# Mutating a helical minibinder against an Aspergillus ricin B lectin domain

The starting design is a 73-residue minibinder, two helices joined by a loop, and the model cannot place it reliably on its target. That target is a ricin B lectin domain-containing protein from Aspergillus, possibly just one domain of it.

Target sequence: MQFSLSFAAFIALSGQTLAQSATGSYVITESDNILTAKGTSPAVFSPFNGSYDQIWSFNGVGFGTVVIQCQDSPDYLNCDEDGSPCTPSTEPQIFEPIKRGQELYQISDDSGDLFLAESSDKTIHLVYDVQDDEKALFTLTRPAEFKET

Starting design: NPGKAAFDAFDEEVKPLEKVFDALLEATPGKDPELYRKIEESREIQKHVSARIKVELIKLAEKQEAEEAAANQ

Computed backbone of the complex, before any changes:
């Protein structure tokens, strides 16, 4: 048995289902509203506007984890654990997108204990216990798929 | 930019390890629960260490870009 070569061959033969992660540029949607960067103010879900402030770069940092960067600035989505609204910040934060269906994801923090969720004021924040919470399920869509004729 | 080069070098070393953990977990889906838990625990540790190192390398690269921009004033 060739363990070092077998690991590489085994990964290739298994079809790489465990290696997939949500990386690249996305539009983040909940109930037809799109997560929108508002400079240094809290990010909000708002109607489609066709602007780069609705595009987010999921930059991989390994094992399916990402930092989530604004397309229209060098800032990163950043959330305190106290339930405050997430804001763009110069400090990157580690998130883990978890695939729940086709284009459907939950997004946890790096501990796995907290999840992103839309609040009633249309901001986004980290919460515990998101079983069956539609406000914690997001559609991640490539920006090219939002191009309308 | 030395920070970006360090990030890329580290990423190339970590990618094979990530695939190894994923393959091991797929190969032991509850057939040996103690072994599965040990592999899972080890993967979790590596995940946190790798991600935090990469985030620090991102910060270093951005600091170096800012210092280069300031030096070219």
């Amino acid at each position: 048995m060739q363990f070092s070569l077998s690991f590489a061959a085994f990964i290739a033969l298994s079809g790489q289902t465990l290696a997939q992660s949500a990386t690249g540029s996305y539009v983040i949607t909940e109930s037809d509203n799109i997560l929108t960067a508002k400079g240094t103010s809290p990010a909000v879900f708002s109607p489609f506007n066709g602007s780069y402030d609705q595009i987010w770069s999921f930059n991989g940092v390994g094992f399916g984890t990402v930092v989530i960067q604004c397309q229209d600035s060098p800032d990163y989505l950043n959330c305190d654990e106290d339930g405050s609204p997430c804001t763009p910040s110069t400090e990157p934060q580690i998130f883990e997108p978890i695939k729940r269906g086709q284009e459907l994801y939950q997004i946890s923090d790096d501990s796995g204990d907290l999840f992103l969720a839309e609040s009633s004021d249309k901001t986004i924040h980290l919460v515990y216990d998101v079983q069956d919470d539609e406000k914690a399920l997001f559609t991640l869509t490539r920006p090219a798929e939002f191009k309308e004729t | 930019n030395p920070g970006k080069a360090a990030f890329d070098a580290f990423d190339e070393e970590v990618k094979p390890l990530e695939k190894v953990f994923d393959a091991l977990l797929e190969a032991t889906p509850g057939k040996d629960p103690e072994l599965y838990r040990k592999i899972e625990e080890s993967r979790e540790i590596q995940k946190h260490v790798s991600a935090r190192i990469k985030v620090e390398l991102i910060k270093l690269a951005e600091k170096q870009e800012a210092e280069e921009a300031a030096a070219n004033q």

Every structure and binding outcome here comes from computation rather than experiment. Each design is built on the best one so far, the incumbent, and compared with it. Residues belong to the binder unless identified as the target's.

## R43K

With R43K, the predicted interface is likely worse than the incumbent's. This helix 2 mutation keeps the positive charge but gives up the flat guanidinium group. Neither design has a reliable pose, so contacts cannot explain the loss.

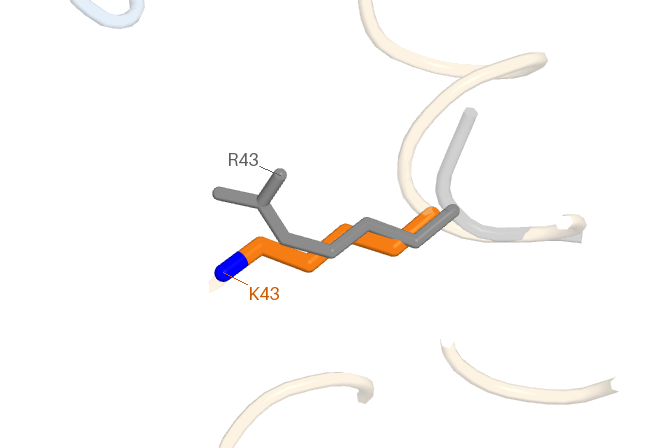
R43K, with the old binder laid onto the new pose: the old side chain is gray and the new orange, while target residues, blue in close-ups, are too distant to appear. Throughout, dashed lines are the polar contacts of just the one model drawn; some don't hold up in repeat predictions, and the text doesn't count them.

## E62V

Per the model, E62V probably lowers affinity. Valine is a poorer helix former than glutamate, which might matter in helix 2, but there is no dependable interface to inspect.

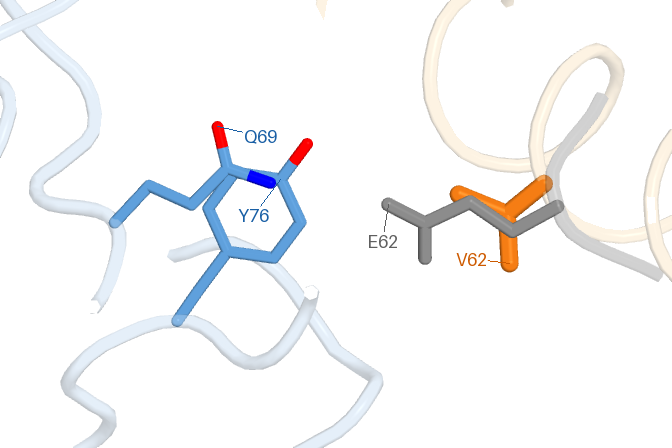
E62V with target Q69 and Y76.

## A51S

Introduced into the incumbent, A51S produces a predicted loss in binding. It adds a hydroxyl to a small side chain on helix 2. The pose remains uncertain, and so does the cause.

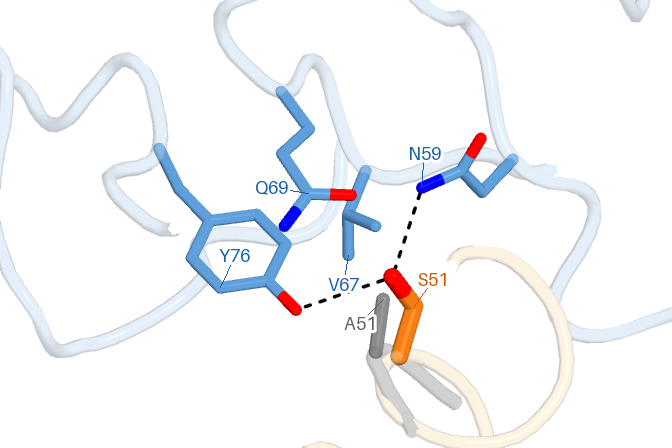
A51S, with the old binder laid onto the new pose, beside target N59, V67, Q69 and Y76.

## K19R

Versus the incumbent, K19R is predicted to be the weaker binder. The swap preserves charge on helix 1, and no trustworthy contacts account for its cost. The starting design stays.

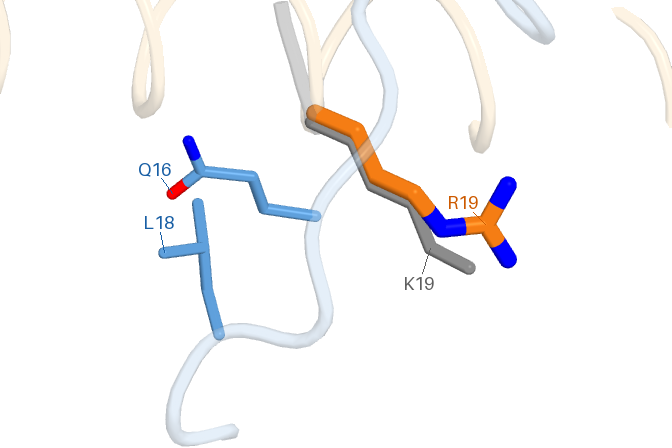
K19R, with the old binder laid onto the new pose, beside target Q16 and L18.

## S50T

The computed interface for S50T is likely better than the incumbent's. The binder now takes a definite pose, with T50 on helix 2 resting against F63 in a target loop. Threonine's extra methyl plausibly gives that ring more nonpolar surface to lie on. S50T is carried forward.

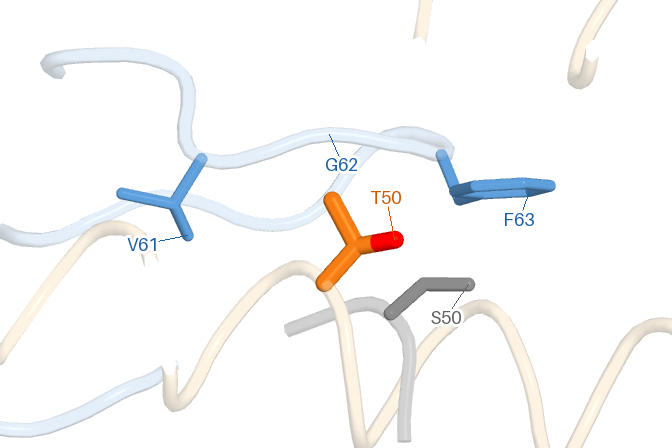
S50T with target V61, G62 and F63.

## H48K

The model suggests that H48K boosts affinity, and it is kept. On helix 2, H48 packs against target D110 and hydrogen-bonds to it, whereas K48 only grazes it in a shifted pose. The thinner contact does not explain the gain, though lysine's charge may suit the nearby carboxylate.

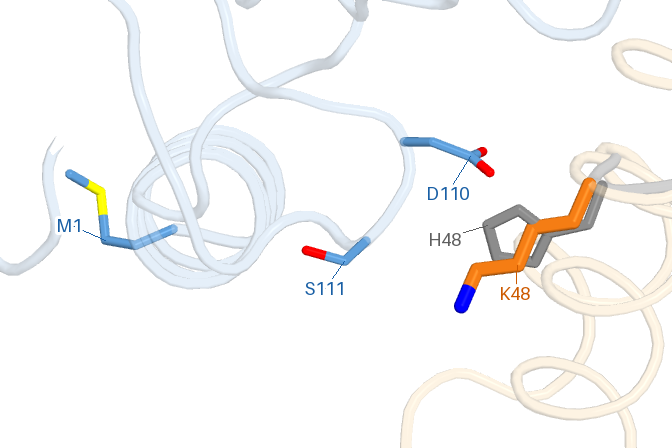
H48K with target M1, D110 and S111.

## T50I and E62L

Together, T50I and E62L produce a large predicted loss in binding. In the incumbent, T50 meets target F63, while E62 lies against target Y76 and hydrogen-bonds to it. The variant has no reliable pose. Leucine cannot make that bond and isoleucine may crowd the phenyl ring, but their effects cannot be separated.

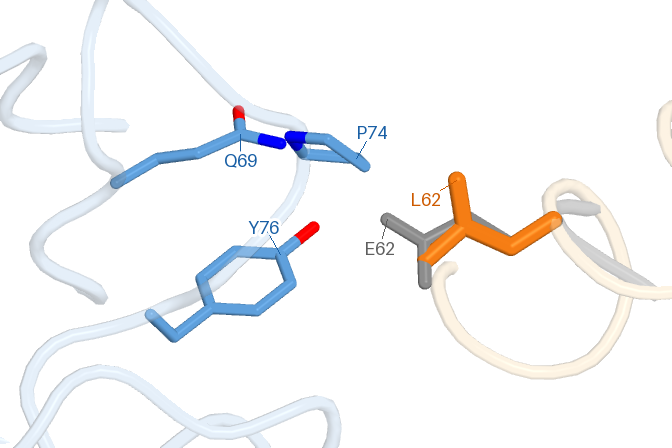
E62L, laid onto the earlier pose, with target Q69, P74 and Y76.

## R43Y

R43Y is expected to be a far weaker binder than the incumbent. R43 lies against target F63, and with tyrosine the model no longer settles on a pose. A rigid ring may be unable to follow the path of arginine's long, flexible side chain.

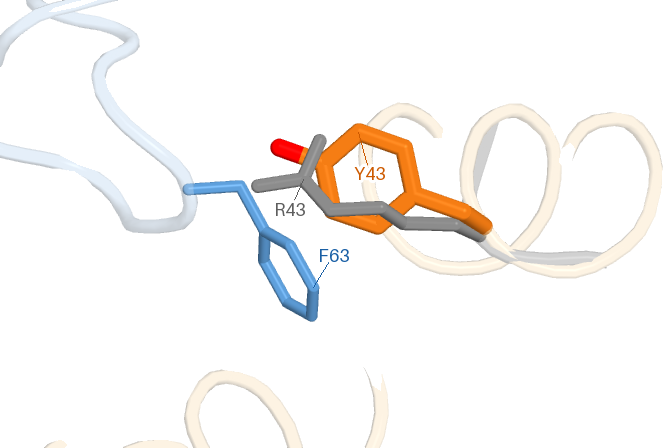
R43Y, laid onto the earlier pose, with target F63.

## Y36E and R43L

With Y36E and R43L, the predicted interface is likely far worse. Y36, on helix 2, has no persistent target contact, whereas R43 touches target F63, and the pose becomes uncertain once both change. Losing arginine is the natural suspect given the earlier substitutions there, although Y36E may contribute.

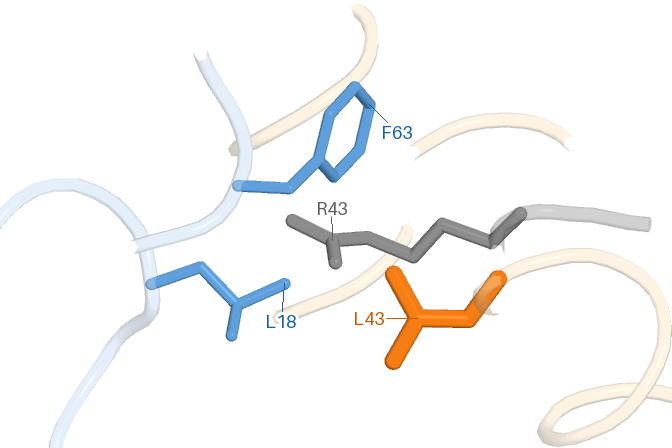
R43L with target L18 and F63.

## K54L

Per the model, K54L probably raises affinity. Both side chains pack against target V61 from helix 2, but leucine does so without bringing a charge, which presumably suits this nonpolar strand residue. The pose shifts, and L17 on helix 1 now reaches target F63. K54L joins the incumbent.

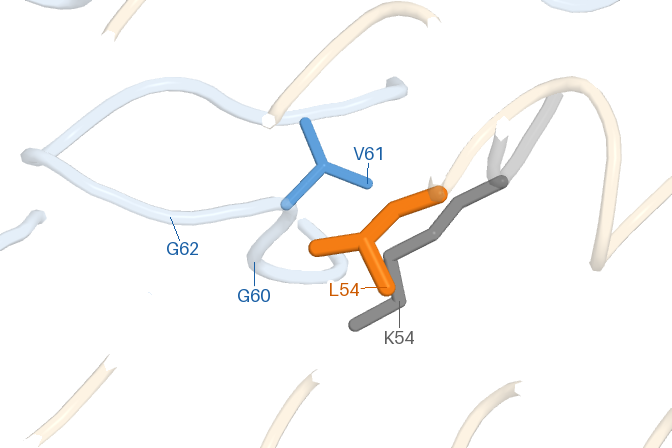
K54L with target G60, V61 and G62.

## L25Y and K47Y

Introducing L25Y and K47Y causes a large loss in modelled binding. L25, on helix 1, makes no lasting target contact. K47, on helix 2, packs against target F63 and T65 and forms a salt bridge with target E96. The variant cannot be placed reliably, perhaps because tyrosine forfeits that charge pair, though neither mutation is tested alone.

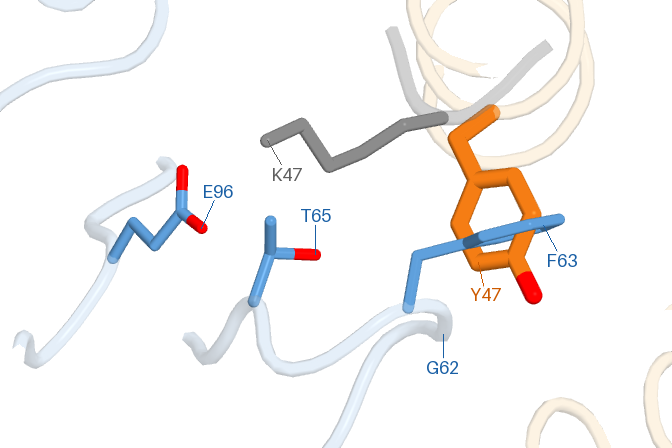
K47Y, laid onto the earlier pose, with target G62, F63, T65 and E96.

## P29K and E62D

Versus the incumbent, the variant with P29K and E62D is predicted to be the stronger binder. Loop position 29 has no steady target contact before or after. The shorter D62 keeps the hydrogen bond to target Y76 but no longer packs against it, and in the shifted pose I58 gains contact with target V67. Either mutation could be responsible, and both are kept.

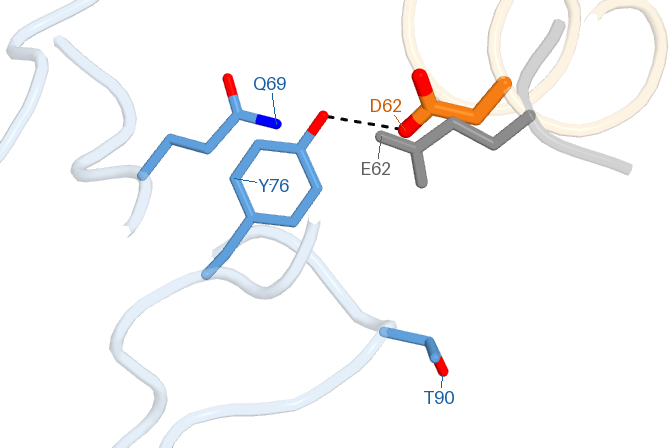
E62D with target Q69, Y76 and T90.

## I58F

The computed interface for I58F is likely far worse than the incumbent's. On helix 2, I58 sits against target strand residues V67 and Y76, whereas F58 meets target N59 and Y76. The pose moves, and R52 loses its salt bridge to target D110. The larger ring may push the helix out of position.

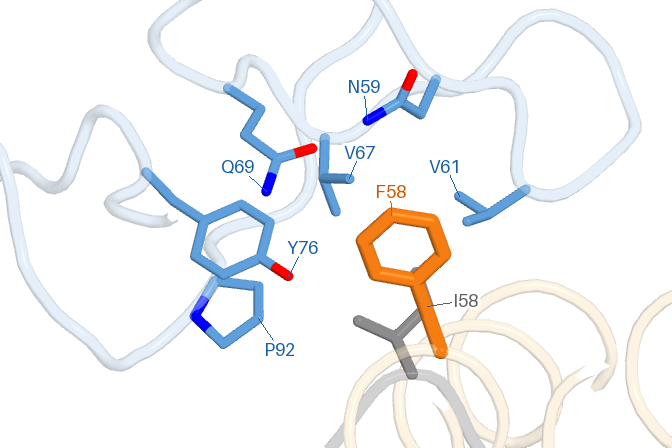
I58F with target N59, V61, V67, Q69, Y76 and P92.

## P2E

According to the model, P2E probably leaves affinity unchanged. Neither residue engages the target consistently from the start of helix 1, which fits a neutral result. The incumbent keeps P2.

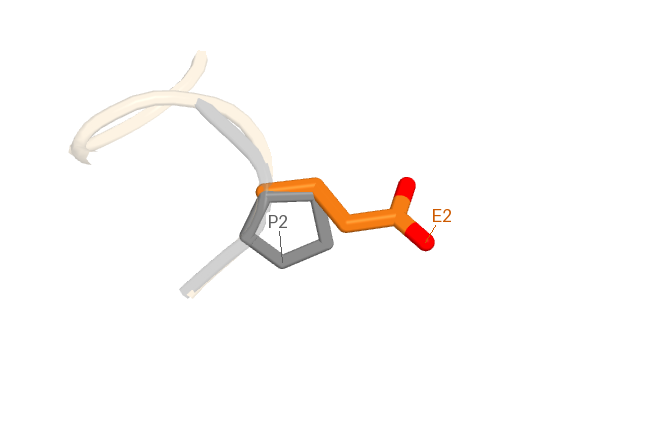
P2E, with the old binder laid onto the new pose and no target residue close enough to draw.

## E65A

E65A produces essentially no change in predicted binding. This position, late in helix 2, holds no stable target contact as glutamate or alanine, so there seems little to lose by trimming it. The mutation is not adopted.

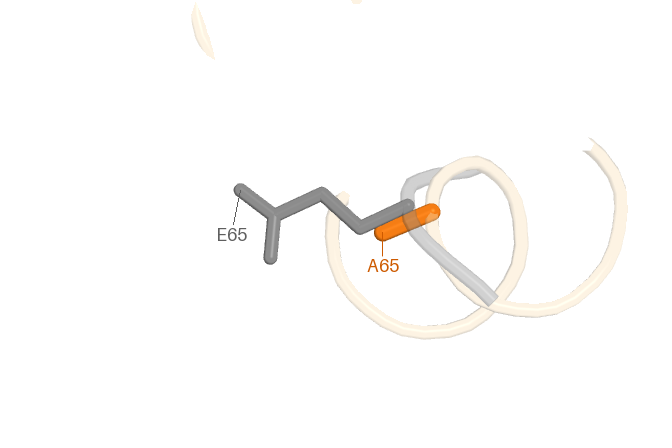
E65A, with no target residue near enough to show.

## Q46N

Q46N is expected to bind about as well as the incumbent. Both amides pack against target F63 from helix 2, so that contact apparently tolerates a side chain one methylene shorter. Q46 stays.

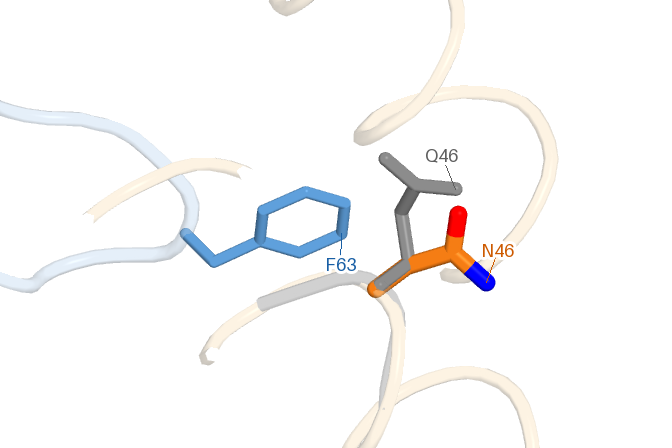
Q46N with target F63.

## A51L and I58R

With A51L and I58R, the modelled interface is likely far worse. A51 nestles against target V61 and I94, and I58 against target V67 and Y76, but the variant has no dependable pose. Leucine may overfill the first site, arginine may bring unwelcome charge to the second, or both.

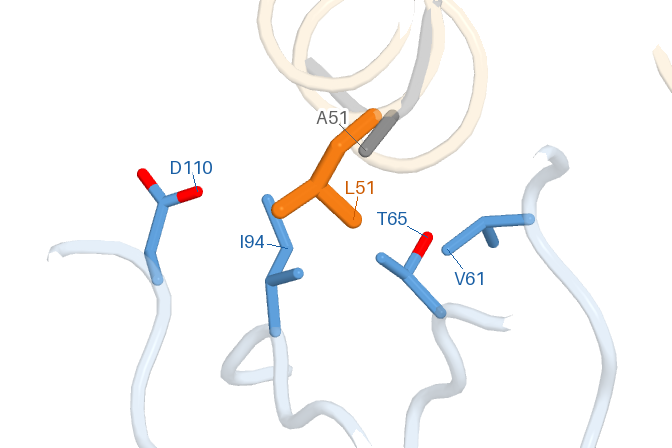
A51L, laid onto the earlier pose, with target V61, T65, I94 and D110.

## E18L and I58V

Per the model, E18L with I58V probably lowers affinity sharply. On helix 1, L18 still packs against target F63 but lacks glutamate's hydrogen bond to that residue's backbone. V58 gives up isoleucine's packing and only brushes target Y76 and P92. Either loss could matter, and new packing of K47 against target E96 in the shifted pose evidently does not compensate.

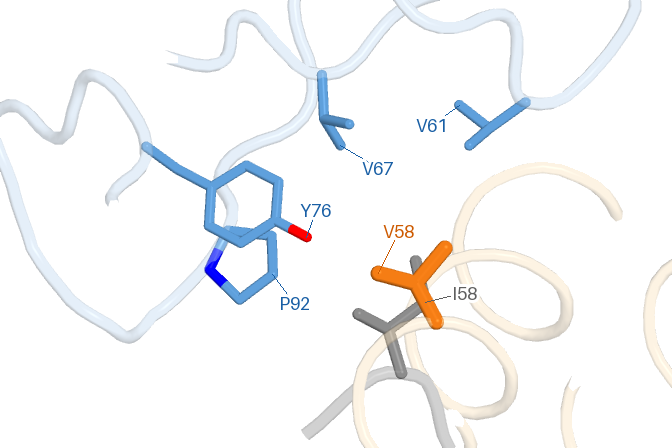
I58V with target V61, V67, Y76 and P92.

## D62N

Introduced into the incumbent, D62N produces no net change in predicted binding. Asparagine preserves the hydrogen bond to target Y76, suggesting that the charge is dispensable. I58 loses contact with target V67 at no evident cost. D62 is retained.

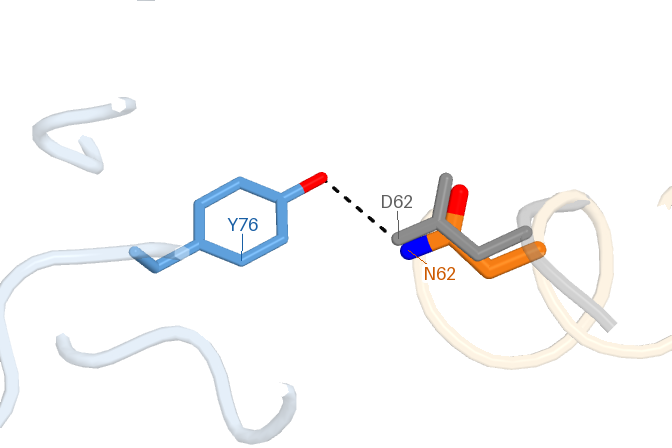
D62N with target Y76.

## The final design and what the target favors

The best design carries P29K, H48K, S50T, K54L and E62D. It ranks far above the start in predicted binding and has a confidently modelled interface.

Final sequence: NPGKAAFDAFDEEVKPLEKVFDALLEATKGKDPELYRKIEESREIQKKVTARILVELIKLADKQEAEEAAANQ

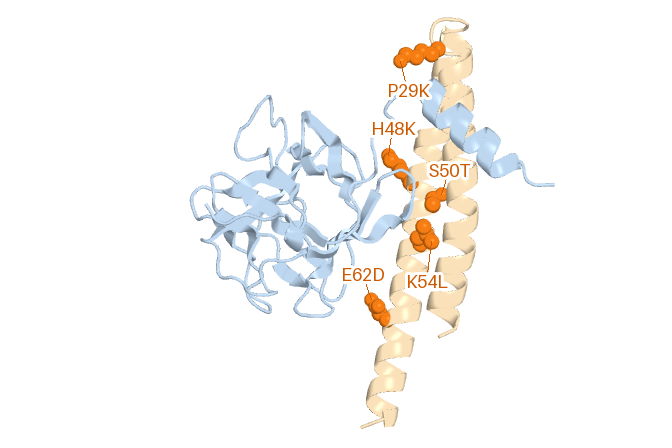
The final complex, with the target pale blue, the binder pale orange and side chains that differ from the start as orange spheres.

The predictions favor a binder that cradles target F63 between its helices, using V14, L17, E18 and F21 on one side and R43, Q46, K47 and T50 on the other. Threonine is preferred to serine at 50 and arginine to the replacements tried at 43, while 46 accepts either amide. E18's hydrogen bond to the target backbone and K47's salt bridge to target E96 look worth keeping, although both are changed only in paired mutations.

Along helix 2, the model favors aliphatic side chains of fitting size: A51 against target V61 and I94, L54 against target V61, and I58 against target V67 and Y76. V55, never varied, covers target P92 and I94. Polar contacts complete the interface, with R52 and K59, also unvaried, pairing with target D110 and E91 respectively. At 62, a short hydrogen-bonding residue, aspartate or asparagine, suits target Y76.

The predictions argue against tyrosine at 43, phenylalanine at 58 and, less conclusively, hydrophobic residues at 62 or anything larger than alanine at 51. They favor added nonpolar surface where it fits the available space and leaves the polar contacts with target F63, Y76 and E96 intact.